# Mutating a nanobody against a Streptomyces DUF6415 protein

Our target was a DUF6415 family natural product biosynthesis protein from Streptomyces.

Target sequence: MQQPTEPHHAGEATGRSALIEEALSACHDLPSVEQLARLDALLRADIVEVARIVQEQLKQLPPRSVDWYARRRTLLDTQEALAEPLRDTPLAAAIGVAELGRRLRELDGYARGER

Starting nanobody, numbered sequentially along the chain: QVQLVETGGGLVQAGGSLRLSCAASGNIFRYYAMGWFRQAPGKQRELVAAITVIGMTDYADSVKGRFTISRDNTKGSVYLQMNSLKPEDTAVYYCAAGRWGPRSYTVEYWGRGTQVTVSS

A model of the two together, with the target as the first chain:
Amino acid sequence: MQQPTEPHHAGEATGRSALIEEALSACHDLPSVEQLARLDALLRADIVEVARIVQEQLKQLPPRSVDWYARRRTLLDTQEALAEPLRDTPLAAAIGVAELGRRLRELDGYARGER
Amino acid sequence: QVQLVETGGGLVQAGGSLRLSCAASGNIFRYYAMGWFRQAPGKQRELVAAITVIGMTDYADSVKGRFTISRDNTKGSVYLQMNSLKPEDTAVYYCAAGRWGPRSYTVEYWGRGTQVTVSS
């Protein structure tokens, strides 16, 4: 019996998925400096919110388990990425925005239980 | 211009508690790790505790289990709860803001400092 999938919308233009997709495309699309600054701010705000969820998961996991190491590594990579400010040139800014997109995507996967 | 303003220092007897607060102006809280450093007379300034933008914490070995750093993003404040204080904790405590990575912490802004004195 074939059941239609839930009306979930992979790649849809709402919420966090749309923000992640836009960030990951930044090096291809080369949006304006103003758009890159907007993306940077939105990404950093979402990363802080989602990272708190992943940190709470980390507290509930056995230390040094596979799942514990994976989340800890993701959080450390995220901390390193956040330490870099938005750069002044369009390509450098796009590289940074794309990196923040990858961090948020990975965090979101853990936060939603998909990893 | 960024300013860091510490409050909560003072004189306390050994075994007592103090809570230091640091208010940060501007948008600094969004992008910066926050920390507390201390400097005792005749000694180098040392990191006491730090908290990153995402809330990861680190402590000097000498204060683990006694001190707790926290941040309140709504108020733009960072706190240091200091319990079980010892005379060795006597120092000027500085709030700091900077970029915190796994390999280094680069302080970009310092507060003026607040004196903590622990008597026996």

Every structure and change in binding I describe was computed, not measured.

## Trp31, Gly53, Leu55 and Asn56

Our first candidate had tryptophan in place of the binder's Tyr31, glycine in place of Val53, leucine in place of Gly55 and asparagine in place of Met56. As I read the prediction, this was a large loss for binding. In CDR1, Tyr31 had rested on the target's Arg44; in CDR2, Met56 had covered its Leu75 and Leu76. No reliable pose remained, so I could not single out a cause.

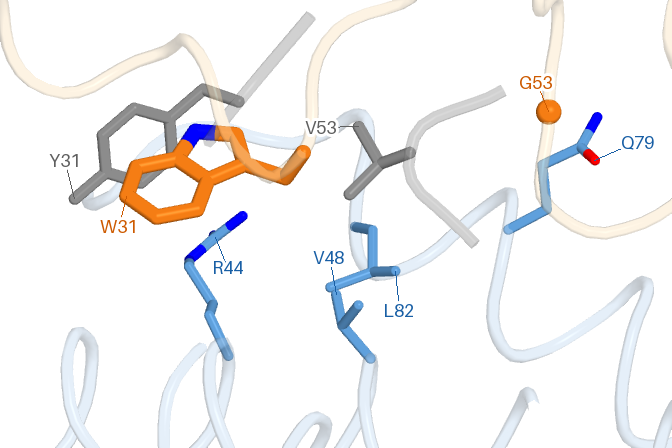
Trp31 and Gly53 with target Arg44, Val48, Gln79 and Leu82; old side chains are gray, new ones orange and target residues blue. Throughout, dashed lines are the polar contacts of just the one model drawn; the description keeps to bonds found in a majority of the models.

## Lys30, Asn58, Leu102 and Asn105

With lysine in place of Arg30, asparagine in place of both Asp58 and Tyr105, and leucine in place of Pro102, predicted binding weakened sharply. The pose became uncertain, which the contacts did not explain: only Pro102, in CDR3, had even grazed the target, at Glu80.

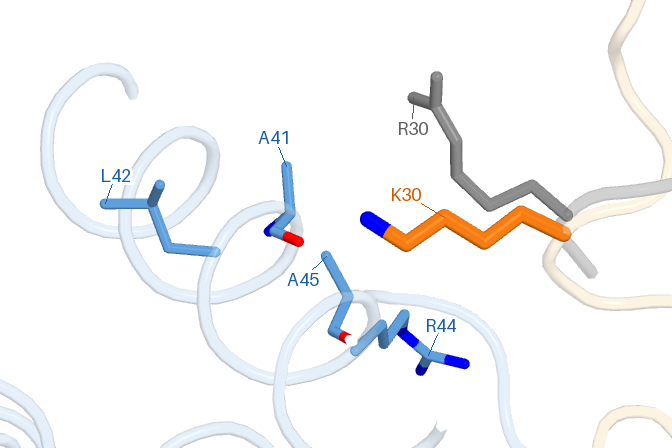
Lys30, overlaid on the earlier pose, near target Ala41, Leu42, Arg44 and Ala45.

## Ser31, Leu52, Asp55 and Tyr102

The form with serine in place of Tyr31, leucine in place of Thr52, aspartate in place of Gly55 and tyrosine in place of Pro102 gripped about as tightly in the model. The binder shifted, and Ser31 gave up the target's Arg44. Leu52 still leaned on target Gln79, while Tyr102 reached target Leu76 and made a backbone hydrogen bond with Glu80. Gains perhaps offset losses, and the starting design remained the current lead.

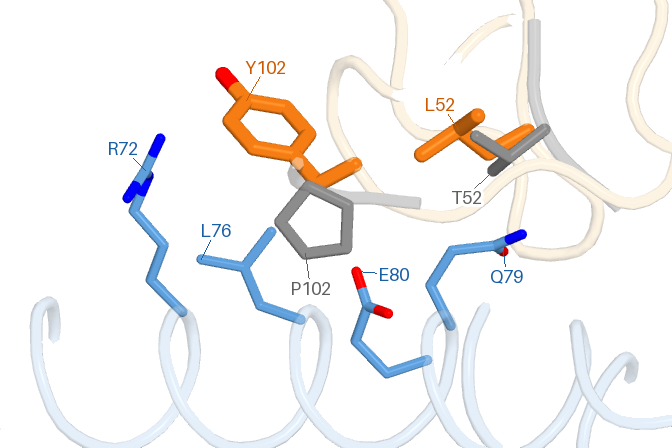
Tyr102 and Leu52 with target Arg72, Leu76, Gln79 and Glu80.

## Glu31

Next came glutamate in place of Tyr31, and the predicted effect was unfavorable. You might expect an acid to pair with the target's Arg44, but no dependable pose emerged. The ring's broad surface may have been worth more than a complementary charge.

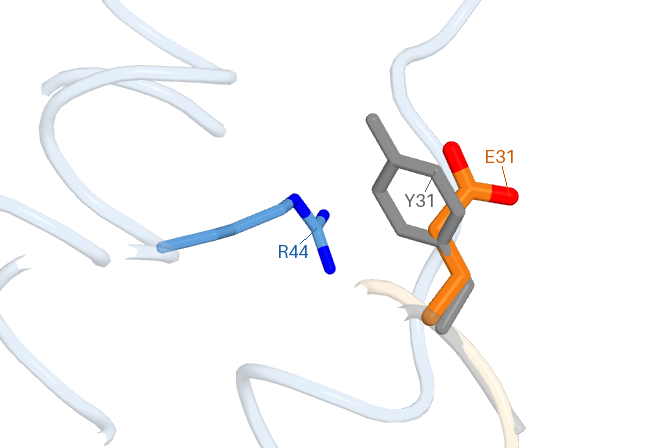
Glu31 with target Arg44.

## Gln31, Trp54, Tyr56 and Lys102

This candidate had glutamine in place of Tyr31, tryptophan in place of Ile54, tyrosine in place of Met56 and lysine in place of Pro102. I read it as a heavy predicted loss. Ile54 had nestled against the target's Val48, Ala51 and Leu75. Large rings may have crowded that patch, though without a trustworthy pose this was guesswork.

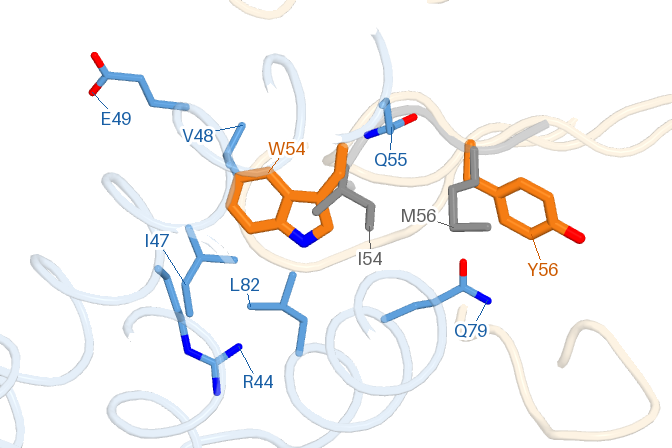
Trp54 and Tyr56, overlaid on the earlier pose, near target Val48, Gln55 and Gln79.

## Phe31

With phenylalanine in place of Tyr31, predicted binding held steady. The ring kept the target's Arg44 and added Pro85, while the binder's Arg30 formed a salt bridge with target Asp40. Tyrosine's hydroxyl seemed dispensable, but the current lead stayed.

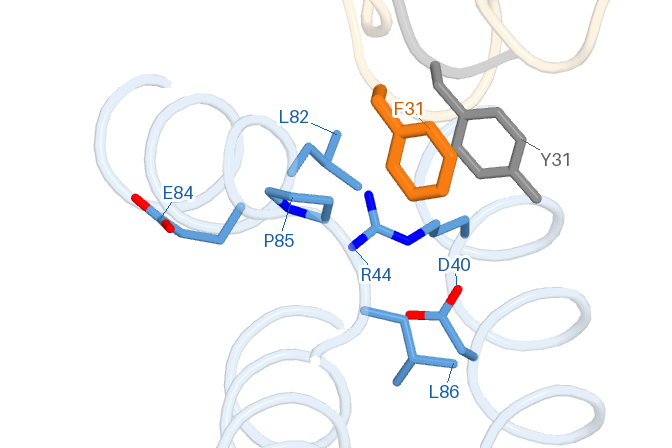
Phe31 with target Asp40, Arg44, Glu84 and Pro85.

## Leu99

The form with leucine in place of Arg99 was predicted to grip less tightly. This CDR3 arginine had only brushed the target's Ala83, yet without it the pose was unresolved. So faint a contact hardly explained the result.

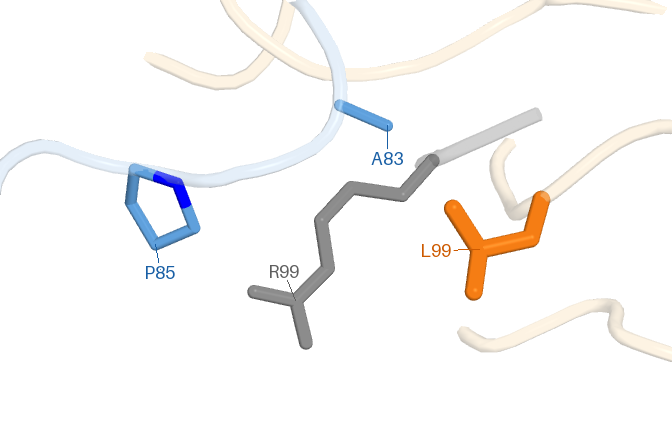
Leu99 with target Ala83 and Pro85.

## Ile53

Then came isoleucine in place of Val53, and the predicted effect was favorable. Valine had just skimmed the target's Val48 and Leu82. Isoleucine settled against Gln79, Leu82 and Ala83 and made a backbone hydrogen bond with Gln79. One extra carbon apparently filled the space better and seated the loop. This became the current lead.

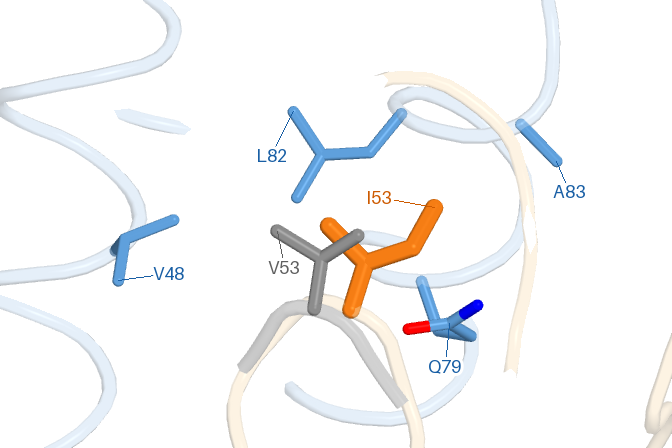
Ile53 with target Val48, Gln79, Leu82 and Ala83.

## Glu33, Thr53, Met54 and Asp102

Here we had glutamate in place of Ala33, threonine in place of Ile53, methionine in place of Ile54 and aspartate in place of Pro102. To my eye, predicted binding suffered badly. No convincing pose survived. Both isoleucines had combined hydrophobic packing with backbone bonds to the target's Gln79, so replacing them together was one plausible cause.

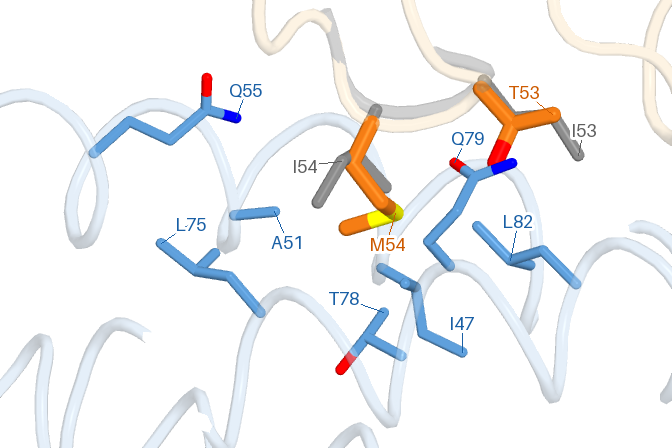
Met54 and Thr53, overlaid on the earlier pose, near target Ala51, Leu75, Gln79 and Leu82.

## Asn56

With asparagine in place of Met56, predicted binding fell steeply. Methionine had lain against the target's Gln55 and Leu76, with a backbone hydrogen bond to Gln55, and this mutation alone left the pose undefined. A short polar side chain probably could not cover that partly greasy surface.

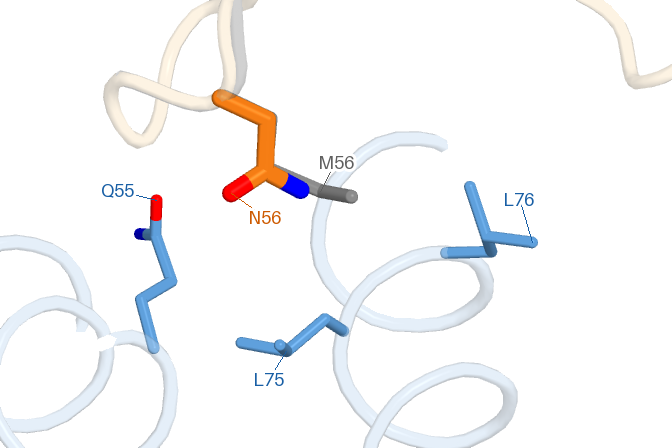
Asn56, overlaid on the earlier pose, near target Gln55, Leu75 and Leu76.

## Phe31, Trp55, Trp56 and Lys99

The form with phenylalanine in place of Tyr31, tryptophan in place of both Gly55 and Met56, and lysine in place of Arg99 was predicted to grip far less tightly. It had no credible pose. Phe31 had been tolerated earlier, so I suspected the bulk in CDR2, or the loss of Arg99, which by now hydrogen-bonded to the backbone of target Ala83.

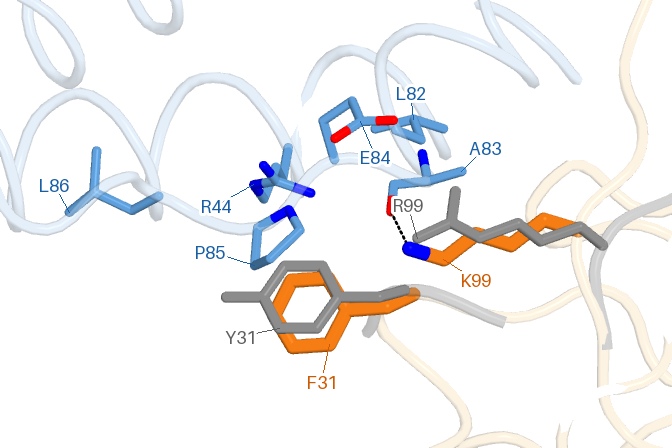
Phe31 and Lys99 with target Arg44, Ala83, Glu84 and Pro85.

## Val53, Lys99, Lys103 and Ile107

We then saw valine in place of Ile53, lysine in place of both Arg99 and Arg103, and isoleucine in place of Val107. The predicted verdict was unfavorable. Val53 retained the target's Leu82 but let go of Gln79 and Ala83. Lys99 touched Ala83 without arginine's hydrogen bond, and the other two stayed off the target. Even conservative swaps could cost specific contacts.

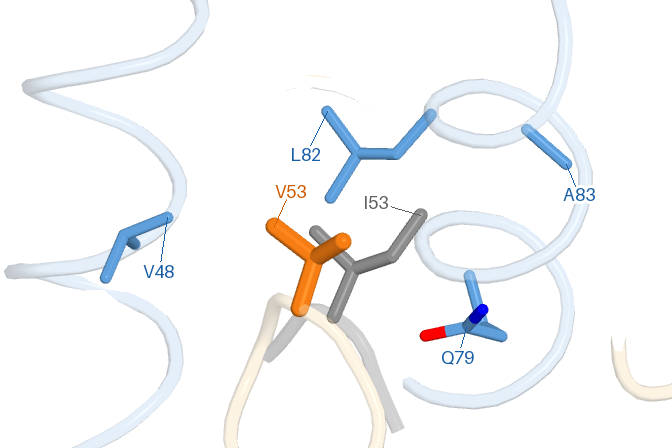
Val53 with target Val48, Gln79, Leu82 and Ala83.

## Ser33, Val52, Tyr98 and Arg101

This candidate had serine in place of Ala33, valine in place of Thr52, tyrosine in place of Gly98 and arginine in place of Gly101. The way I saw it, this was a predicted gain. Ser33 hydrogen-bonded to the target's Gln79, while Val52 kept threonine's packing there without its hydrogen bond. Tyr98 and Arg101 made no lasting contact, but the binder's Arg99 reached target Pro85 and its Trp100 reached Gln79. No mutation could claim the credit alone, and all four entered the current lead.

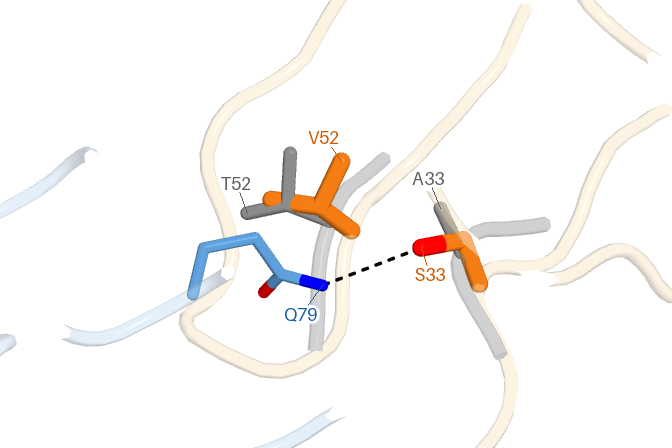
Val52 and Ser33 with target Gln79.

## Gly99

With glycine in place of Arg99, predicted binding weakened. Both the hydrogen bond to the target's Ala83 backbone and the packing on Pro85 vanished. Alongside the leucine result, this suggested that the position needed reach and a hydrogen-bond donor.

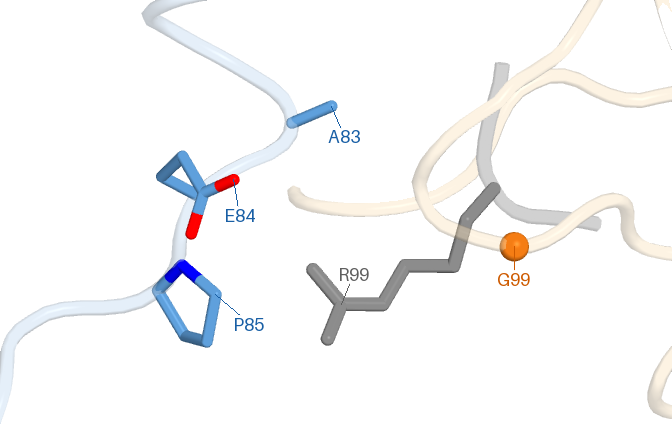
Gly99 with target Ala83, Glu84 and Pro85.

## Leu33, Ile52, Val53 and Tyr99

The form with leucine in place of Ser33, isoleucine in place of Val52, valine in place of Ile53 and tyrosine in place of Arg99 gripped much less tightly in the model. Its placement was unreliable. The first three positions had all met the target's Gln79, and leucine could not supply serine's hydrogen bond, but losing Arg99 may have mattered as much.

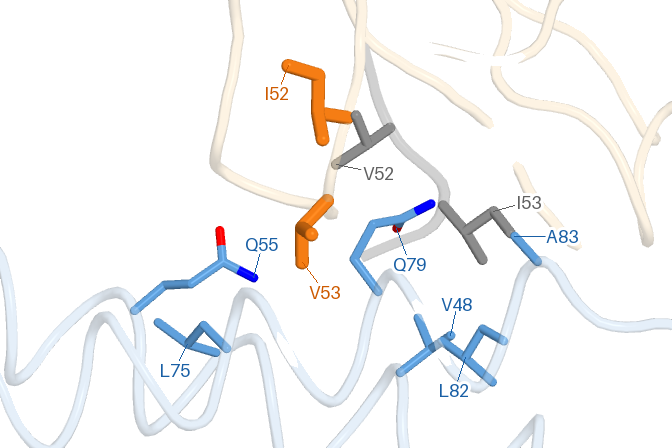
Val53 and Ile52, overlaid on the earlier pose, near target Leu75, Gln79 and Leu82.

## Lys30, Phe100, Glu102 and Pro107

Next were lysine in place of Arg30, phenylalanine in place of Trp100, glutamate in place of Pro102 and proline in place of Val107. The prediction was favorable. Lys30 traded packing on the target's Arg44 for a salt bridge with Asp40, and Phe100 kept tryptophan's contacts with target Gln79 and Glu80. Glu102 paired with target Arg73, though it also approached the like-charged Glu80. Pro107 made no contact, and Arg99 slipped off target Pro85. The salt bridges may have helped, and the whole set went into the current lead.

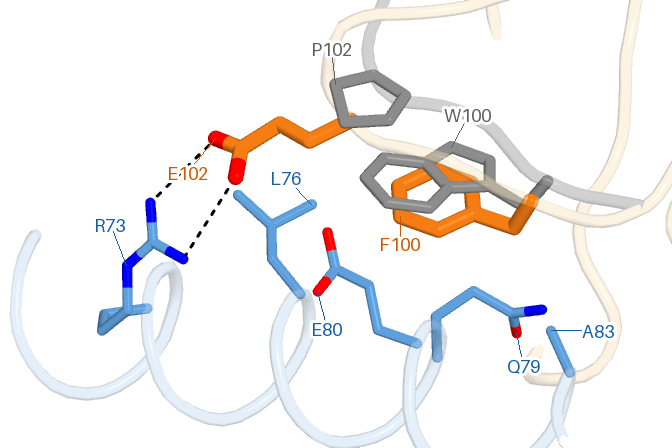
Phe100 and Glu102 with target Arg73, Leu76, Gln79 and Glu80.

## Leu31

I read leucine in place of Tyr31 as a loss for predicted binding. Tyrosine had spanned the target's Arg44, Glu84 and Pro85; leucine held only Pro85. Although the binder's Met56 picked up target Leu76, a branched side chain seemed a poor substitute for the flat ring.

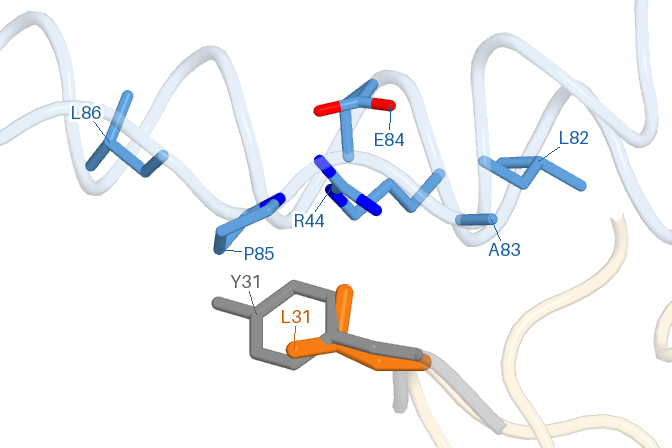
Leu31 with target Arg44, Glu84 and Pro85.

## Asn105

With asparagine in place of Tyr105, predicted binding improved. Neither residue touched the target consistently, but the binder's Phe100 now reached target Leu76. Any effect was presumably indirect, perhaps through the shape of CDR3. This mutation, earlier part of a much weaker combination, joined the current lead.

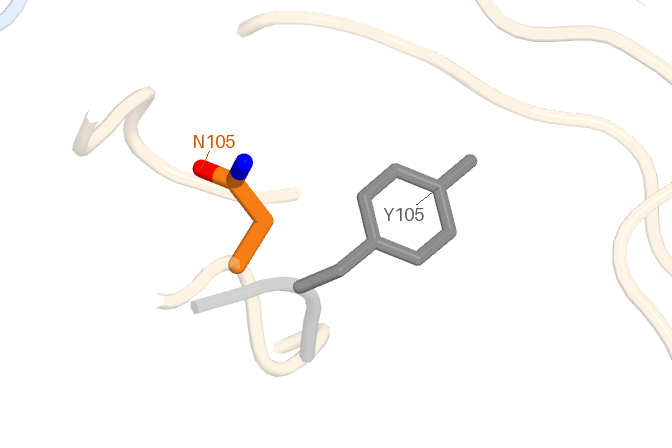
Asn105, with no target residue close enough to draw.

## Thr52, Val53, Leu98 and Tyr100

The form with threonine in place of Val52, valine in place of Ile53, leucine in place of Tyr98 and tyrosine in place of Phe100 was predicted to grip far less tightly. Thr52 gained a hydrogen bond to the target's Gln79, but Ser33 lost its own, and Val53 stopped packing there. Tyr100 relinquished target Leu76 and Glu80, the binder's Met56 left target Gln55, and Leu98 stayed clear. The thinner packing probably outweighed the new bond.

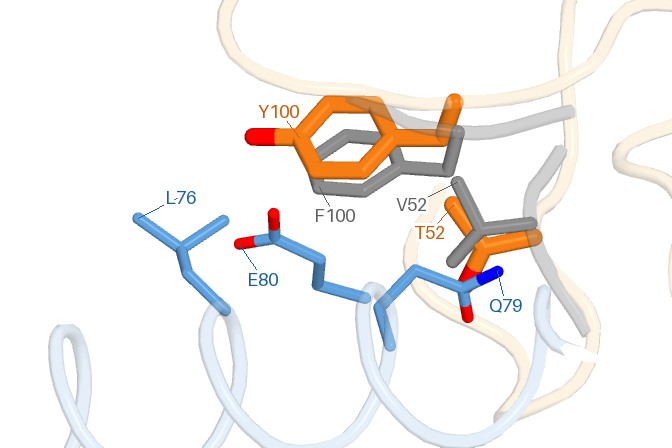
Tyr100 and Thr52 with target Leu76, Gln79 and Glu80.

## What the target asked of a binder

The best design was the candidate that added Asn105, with a confidently modelled interface and predicted binding far better than at the start.

Final sequence: QVQLVETGGGLVQAGGSLRLSCAASGNIFKYYSMGWFRQAPGKQRELVAAIVIIGMTDYADSVKGRFTISRDNTKGSVYLQMNSLKPEDTAVYYCAAYRFRERSNTPEYWGRGTQVTVSS

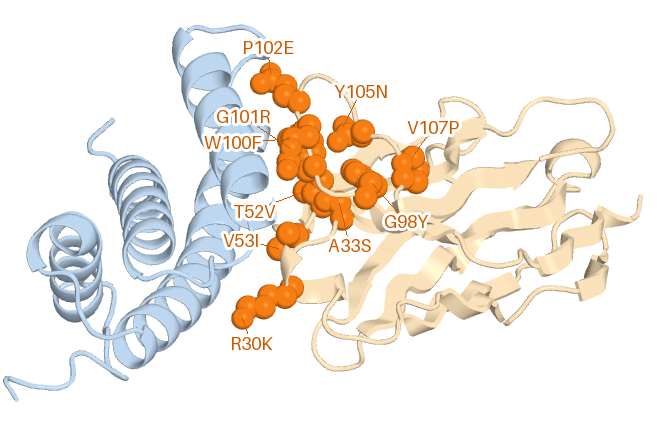
The final complex, with the target pale blue, the binder pale orange and side chains that differ from the start as orange spheres.

The predictions favored surrounding the target's helical Gln79 with a hydrogen-bonding serine at binder position 33, valine at 52, isoleucines at 53 and 54, and phenylalanine at 100. Hydrophobic side chains suited the surface beside it: Ile53 met target Leu82, Ile54 and Met56 met Leu75, and Phe100 met Leu76.

Toward the target's Glu84–Pro85 loop, they favored an aromatic ring at binder position 31, also resting on target Arg44, and arginine at 99, bonding to the backbone of target Ala83. Arg99 and Arg101 both formed salt bridges with target Glu84 in the final model. The binder's Glu102 was a doubtful asset, ending up near the target's acidic Asp77 and Glu80 without its earlier salt bridge.

The predictions argued against shortening Ile53, putting a small polar residue at 56, giving up Arg99, or using glutamate or leucine at 31. Large rings at 54 to 56 also looked risky, though they appeared only alongside other mutations.